# Fitting a nanobody to a Pseudomonas DUF2513 protein

This site on a DUF2513 domain-containing protein from Pseudomonas posed a problem of mixed chemistry. Its helices presented greasy side chains (phenylalanine, methionine, leucine) among polar ones (serine, asparagine, glutamine), next to a loop. A binder had to cover the greasy patches without burying polar groups that would be left with no partner.

Target sequence: MVRDKNFAKSILQFVEMHDQSRGVNTDMAKLALINYPAMGDSFNYHLDLLVGGGYLRREFTADHAQSFLLLTWTGHDLLETL

Starting nanobody: QVQLVESGGGLVQAGGSLRLSCAASGFTFSRFAMHWYRQAPGKEREWVAAIDAFGIMTHYADSVKGRFTISRDNAKNTVYLQMNSLKPEDTAVYYCNVKVSSDYTPIGEYWGQGTQVTVSA

This is the structural model for those sequences.
């Protein structure tokens, strides 16, 4: 897979715009941003890069059935340059 | 209840243009990606185009890239497909599609009833 900066920006923008007290539900982000059948792996790839880079934090529920995305300080900085 | 209603299909000569519309209701339209699919007689339904919830990221099947444009108007709860340089192989019933969910509910997939596009040689 190849990194797509526009898609990474779209993920960061969605999280910034829809942030609530516990962050943005990951499945809701997928449904907003997954555009065609082959995009599911691309979403997970970019999410892993953004979380691994410290631009998003991923918080799981206690049962691990759901997760929420939080934009970090450096994630805000990255979004401003993209 | 989620409803999707396609319109704008018709008969057009090759090289012509049509604009399809899909009016959506029963869900928070601005939160979800929207898709167009098509199905030619005797063929499987195939994906055509997608647009993200913001109307910024668009994606197209190779067979329509450069000829079709997907767009959306979140104030009108409507997604569009502008089809230019139409070819006989574009003849199909065109469907809009959405996958919706809220927190704590399963993902539901919904389709409109479709609009016929016929492109004559």

All structures and binding effects here were computed, and none was tested at the bench. Residues are numbered sequentially along each chain, not by an antibody scheme. Every change was made in the nanobody, on the best design so far.

In the starting model, the backbones of nanobody A33 and A53 hydrogen bonded to those of target L31 and A32, respectively. Nanobody H35 lay against target N35, framework residue W47 against target Y36 and P37, and nanobody H59 against target Y36.

## F32D and I107M

F32 in CDR1 rested against target M28 and L31, and I107 in CDR3 also met target L31. Relative to the starting design, the variant probably bound far worse. It could not be placed reliably on the target. Putting a charge against hydrophobic side chains was a plausible cause, though I107M may have contributed.

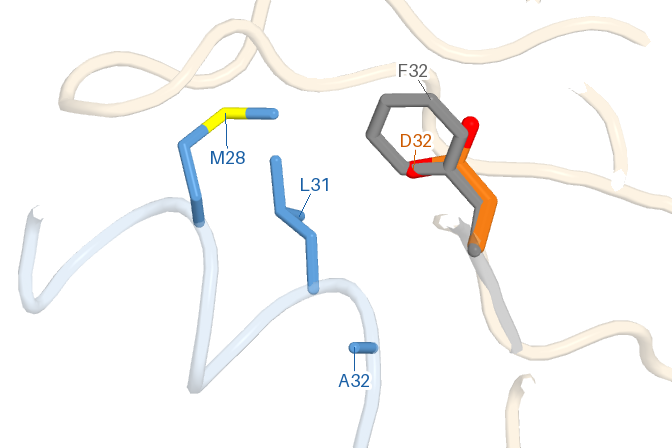
F32D near target M28, L31 and A32, overlaid on the earlier pose, with the old side chain gray, the new one orange and target residues blue. Each close-up shows one of several predicted models, with close polar atoms joined by dashes; the text follows the consensus of the predictions, so the two can differ.

## D52T

D52 in CDR2 lay against target L33. Threonine left the predicted hold on the target much looser, with no dependable binding geometry. Since this change came alone, it suggested that aspartate's shape or charge mattered here, even beside a leucine.

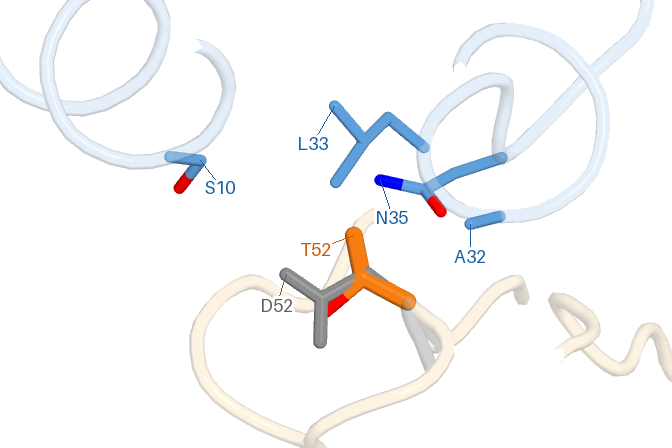
D52T overlaid on the earlier pose, with target S10, A32, L33 and N35.

## D103P

D103 in CDR3 contacted target N25. Proline was predicted to weaken binding sharply, and the modeled complex became uncertain. Proline restricts the backbone and lacks an amide hydrogen, so it may have distorted the loop.

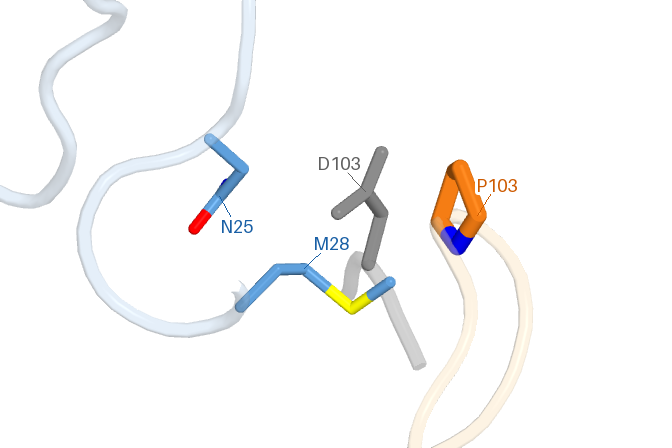
D103P with target N25 and M28.

## R31G and D52W

R31 in CDR1 only grazed target L31 and A32, while D52 met target L33. Compared with the starting design, this pair probably bound much more weakly. No trustworthy arrangement emerged. Losing the aspartate again was suspect, but glycine could also have loosened CDR1.

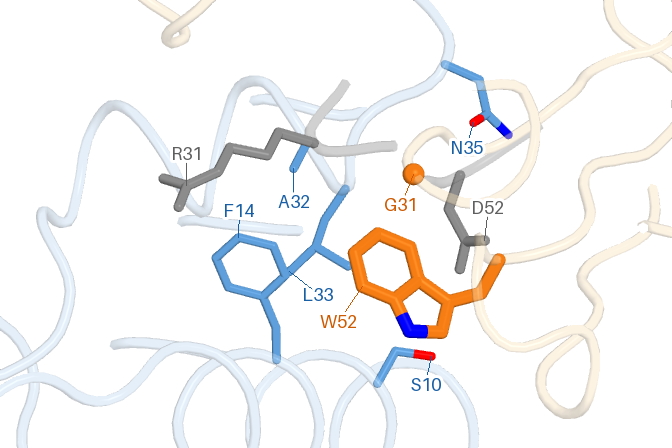
D52W and R31G with target S10, F14, A32, L33 and N35.

## M57L and S102V

M57 in CDR2 touched target N6, and S102 in CDR3 brushed target M28. The changes left the computed grip far looser, and the nanobody's position was unresolved. Both introduced branched side chains that may have fitted poorly, but their effects could not be separated.

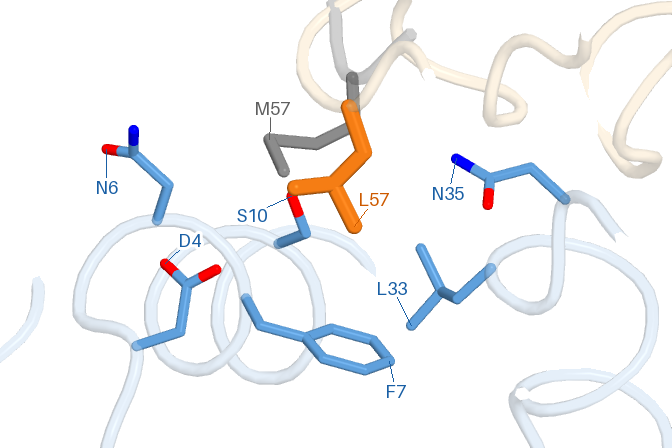
M57L with target D4, N6, F7, S10, L33 and N35.

## M57T and S101F

M57 leaned on target N6, while S101 in CDR3 lay at the edge of target M28 and L31. The pair was predicted to weaken binding greatly and gave no credible complex. Threonine's shorter reach or phenylalanine's bulk could have been responsible.

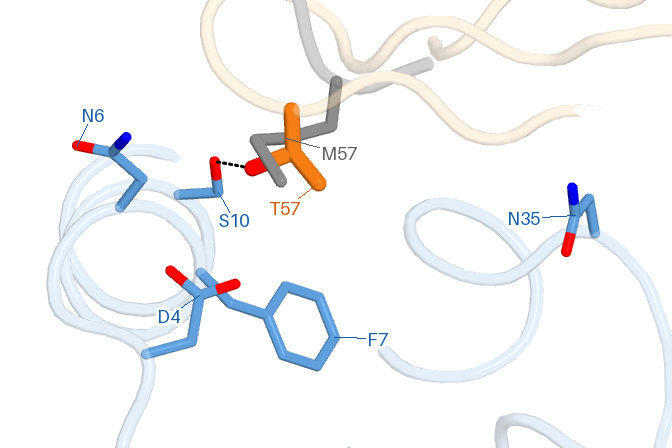
M57T with target D4, N6, F7, S10 and N35.

## F54M

F54 in CDR2 sat against target Q13, F14, M17 and H18. Relative to the starting design, F54M probably bound far better, and it became the best design so far.

Methionine kept target Q13, F14 and M17, gave up H18 and reached S10. Nanobody A53 now met target F14, nanobody I56 met target N6, and the backbone of nanobody S30 hydrogen bonded to target H18. The backbone bond between nanobody A33 and target L31 was lost. A flexible hydrophobic chain likely followed the helical surface better than a rigid ring, letting its neighbors settle in.

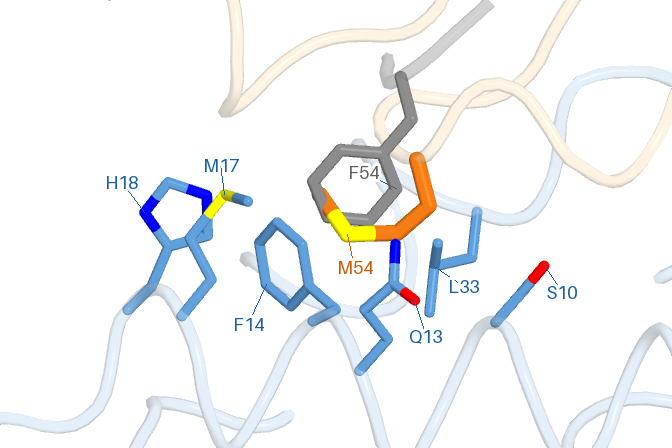
F54M with target S10, Q13, F14, M17, H18 and L33.

## R31K and A50G

In the F54M design, R31 touched target H18, and A50 in CDR2 touched target N35. The two changes left the predicted hold tighter, and both were carried forward with F54M.

K31 only skimmed target L31 and A32, and G50 made slight contact with target N35. The backbone bond from nanobody A33 to target L31 returned, and nanobody W47 gained contact with target P37. Hydrogen bonds from nanobody S30 to target H18 and from nanobody D52 to target S10 disappeared, as did the contact of nanobody A53 with target F14. Smaller side chains may have let the nanobody reseat, though neither change could be credited alone.

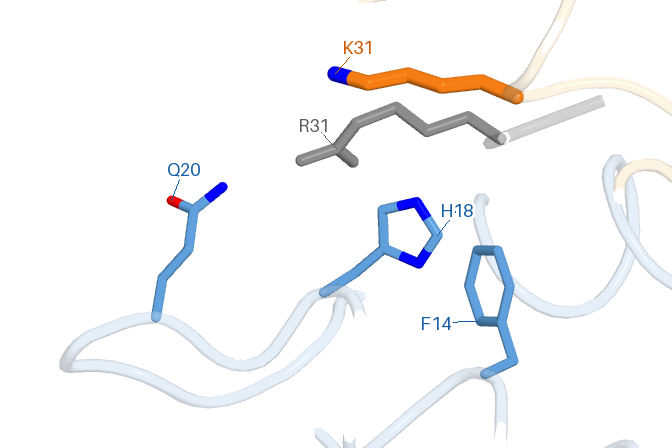
R31K with target F14, H18 and Q20.

## F32L and D52L

F32 covered target M28 and L31, and D52 adjoined target L33. The two leucines were predicted to weaken binding severely, with no reliable placement. Keeping position 32 greasy and making position 52 greasy was evidently not enough, perhaps because shape mattered too.

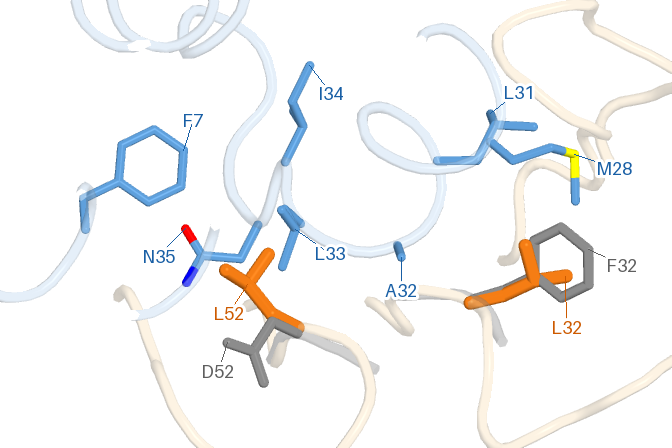
D52L and F32L overlaid on the earlier pose, with target F7, M28 and L31 through N35.

## I51N and D52F

I51 in CDR2 brushed target N35, and D52 met target L33. Relative to the best design so far, this variant probably bound far worse. Its docking was uncertain. Position 51 usually helps support the CDR2 fold, so a polar residue there may have compounded the loss of aspartate.

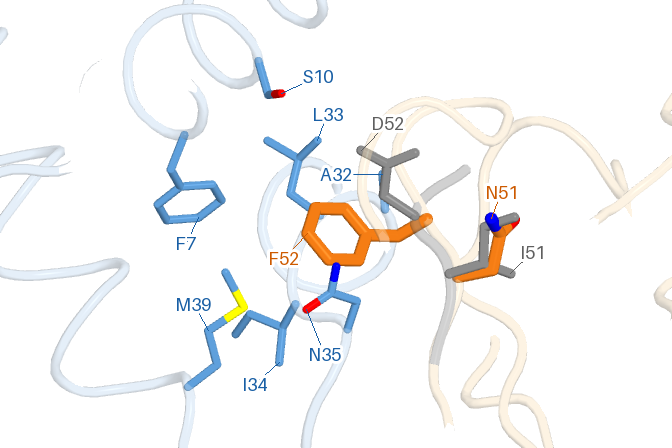
D52F and I51N overlaid on the earlier pose, with target F7, S10, A32 through N35, and M39.

## A53L

A53 in CDR2 nestled against target A32 and shared a backbone hydrogen bond with it. Leucine left the modeled hold much looser. It kept those interactions and reached target F14, while nanobody H59 gained target N35. However, nanobody M54 lost target F14 and nanobody M57 lost target N6. The larger side chain seemed to win its contact by displacing its neighbors.

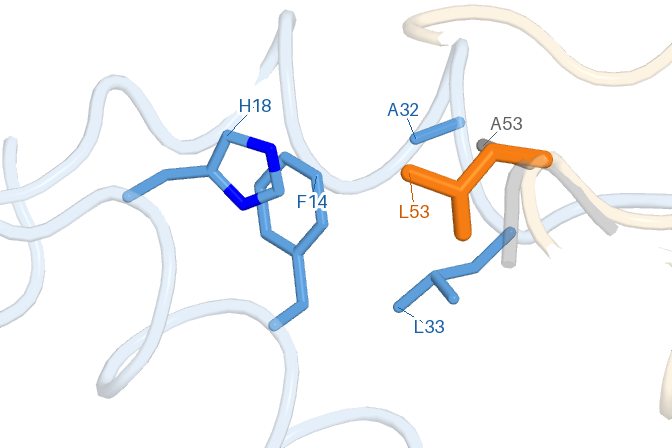
A53L with target F14, H18, A32 and L33.

## K31M

K31 made only glancing contact with target L31 and A32. Methionine was predicted to leave binding about the same, so lysine stayed. M31 lay against target H18, and nanobody H59 picked up target N35. The extra contacts brought no clear gain, suggesting a peripheral position that did not need its charge.

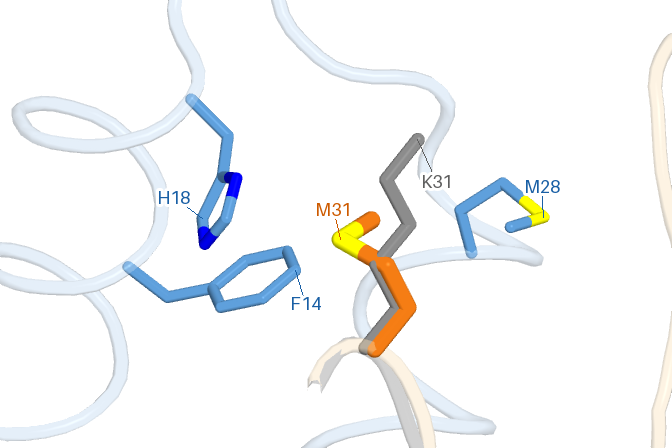
K31M with target F14, H18 and M28.

## F32D and G50V

F32 rested on target M28 and L31, and G50 was just within reach of target N35. Against the best design so far, the pair probably bound much worse, and no convincing complex formed in the model. Aspartate again faced a greasy patch, and valine may have crowded target N35.

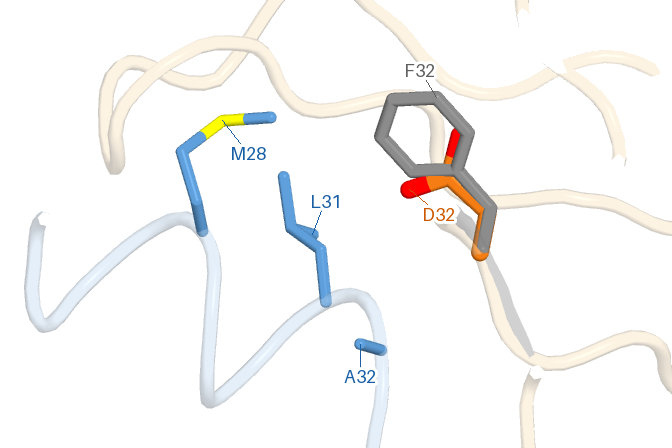
F32D overlaid on the earlier pose, with target M28, L31 and A32.

## D52S and V100W

D52 contacted target L33, while V100 in CDR3 grazed target L31. The changes left the predicted grip far looser. S52 only skimmed target A32, L33 and N35, and tryptophan added no real contact with target L31. Nanobody A33 and H59 both gained target N35. Serine may have underfilled the aspartate's space, though the tryptophan could share the blame.

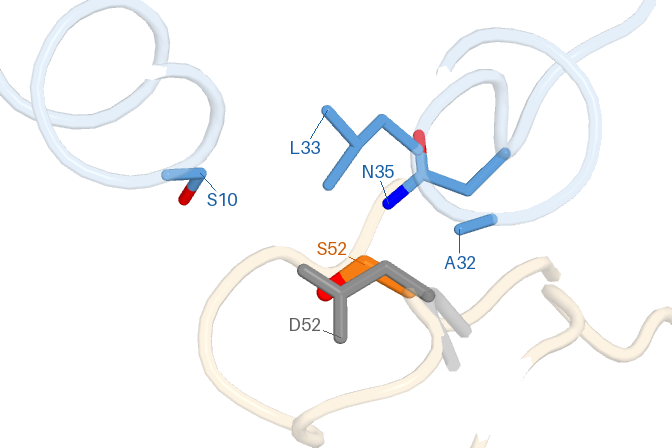
D52S with target S10, A32, L33 and N35.

## M54Q

M54 lay across target S10, F14 and M17. Glutamine was predicted to weaken binding markedly. It kept only a light touch on target M17, and nanobody M57 lost target N6. Glutamine is about as long and flexible as methionine, so this patch apparently needed hydrophobic character as well.

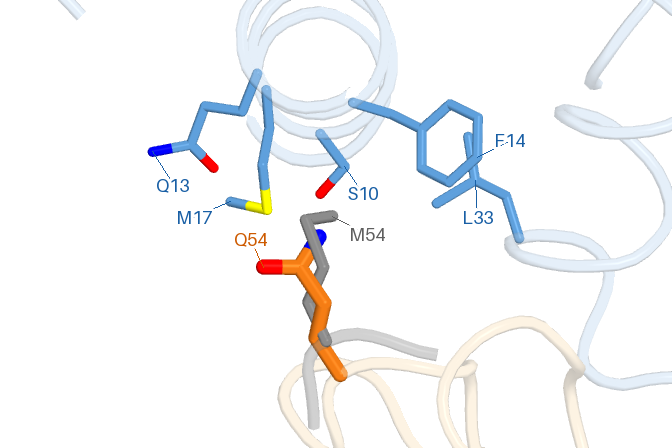
M54Q with target S10, Q13, F14, M17 and L33.

## D52G and S101E

D52 sat against target L33, and S101 brushed target M28 and L31. Relative to the best design so far, the variant probably bound far more weakly, and its orientation was unresolved. Glycine removed a side chain while glutamate put charge near a hydrophobic patch, and either could have hurt.

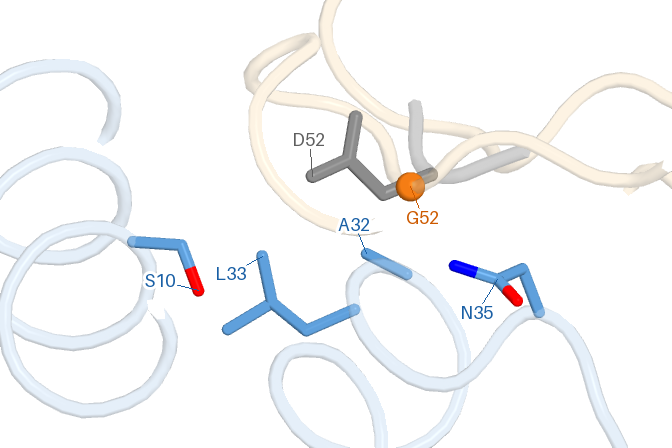
D52G with target S10, A32, L33 and N35.

## M57I

M57 now touched target N6 and F7, and its backbone hydrogen bonded to target N35. Isoleucine left the computed hold looser. It kept target N6 and the hydrogen bond but lost target F7. New contacts from nanobody A33 to target N35, and from nanobody H59 to target N35 and M39, did not compensate. Methionine's longer, unbranched reach likely mattered, consistent with the earlier leucine and threonine variants.

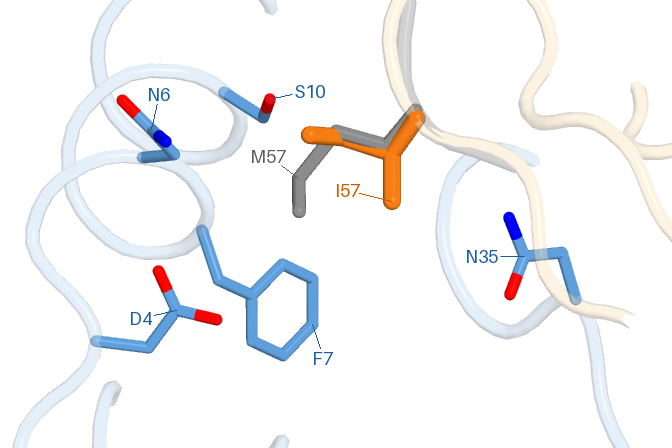
M57I with target D4, N6, F7, S10 and N35.

## I51H and D52Y

I51 lightly touched target N35, next to the contact between D52 and target L33. This pair was predicted to weaken binding heavily and yielded no dependable placement. Two rings side by side may have disrupted CDR2, but neither was tested alone.

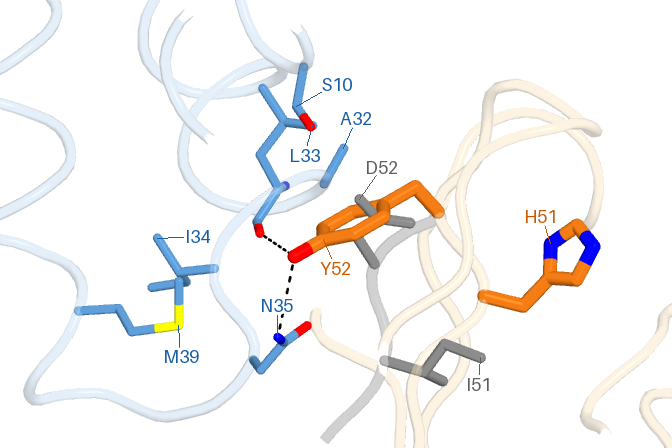
D52Y and I51H overlaid on the earlier pose, with target S10, A32 through N35, and M39.

## A33V

A33 in CDR1 formed a backbone hydrogen bond with target L31. Compared with the best design so far, A33V probably bound far worse. The model could not settle on a complex. Valine's extra methyl groups may have prevented the close approach of the two backbones.

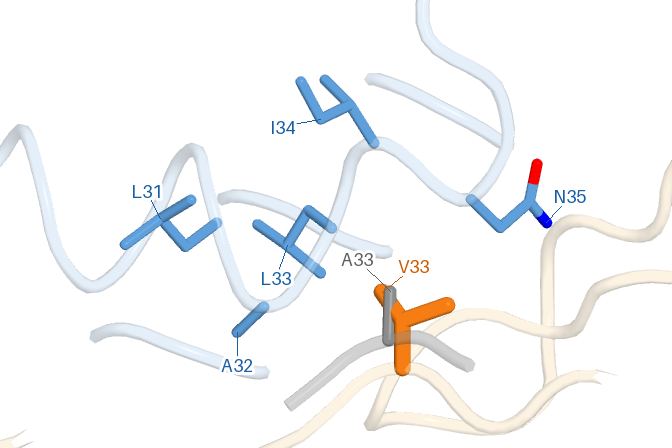
A33V with target L31, A32, L33, I34 and N35.

## What this target wants from a binder

The best design overall carried R31K, A50G and F54M. It was predicted to bind far better than the start, with a confidently modeled interface.

Final nanobody: QVQLVESGGGLVQAGGSLRLSCAASGFTFSKFAMHWYRQAPGKEREWVAGIDAMGIMTHYADSVKGRFTISRDNAKNTVYLQMNSLKPEDTAVYYCNVKVSSDYTPIGEYWGQGTQVTVSA

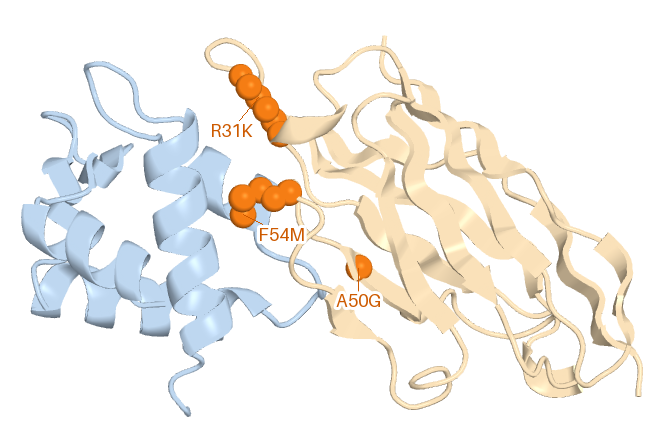
The final complex, with the target pale blue, the nanobody pale orange and the changed side chains as orange spheres.

The predictions favored flexible, unbranched hydrophobic side chains in CDR2: methionine at nanobody position 54 against target S10, F14 and M17, and at position 57 against target N6 and F7. They favored alanine at nanobody positions 33 and 53, where the backbone bonded to target L31 and A32. Aspartate was preferred at position 52, beside target L33. Every variant replacing it fared far worse, although only D52T isolated the effect.

Nanobody F32 and I107 covered the greasy patch around target L31, while nanobody H35, W47 and H59 held the target's N35 to P37 loop. These appeared worth keeping, though they were changed only in pairs or not at all. Nanobody position 31 accepted lysine or methionine, and glycine at 50 was favored in combination with R31K.

The predictions argued against extra bulk at nanobody positions 33 and 53, phenylalanine or glutamine at 54, branching at 57 and proline at 103. Added contacts did not help when they came at the expense of the two methionines' fit.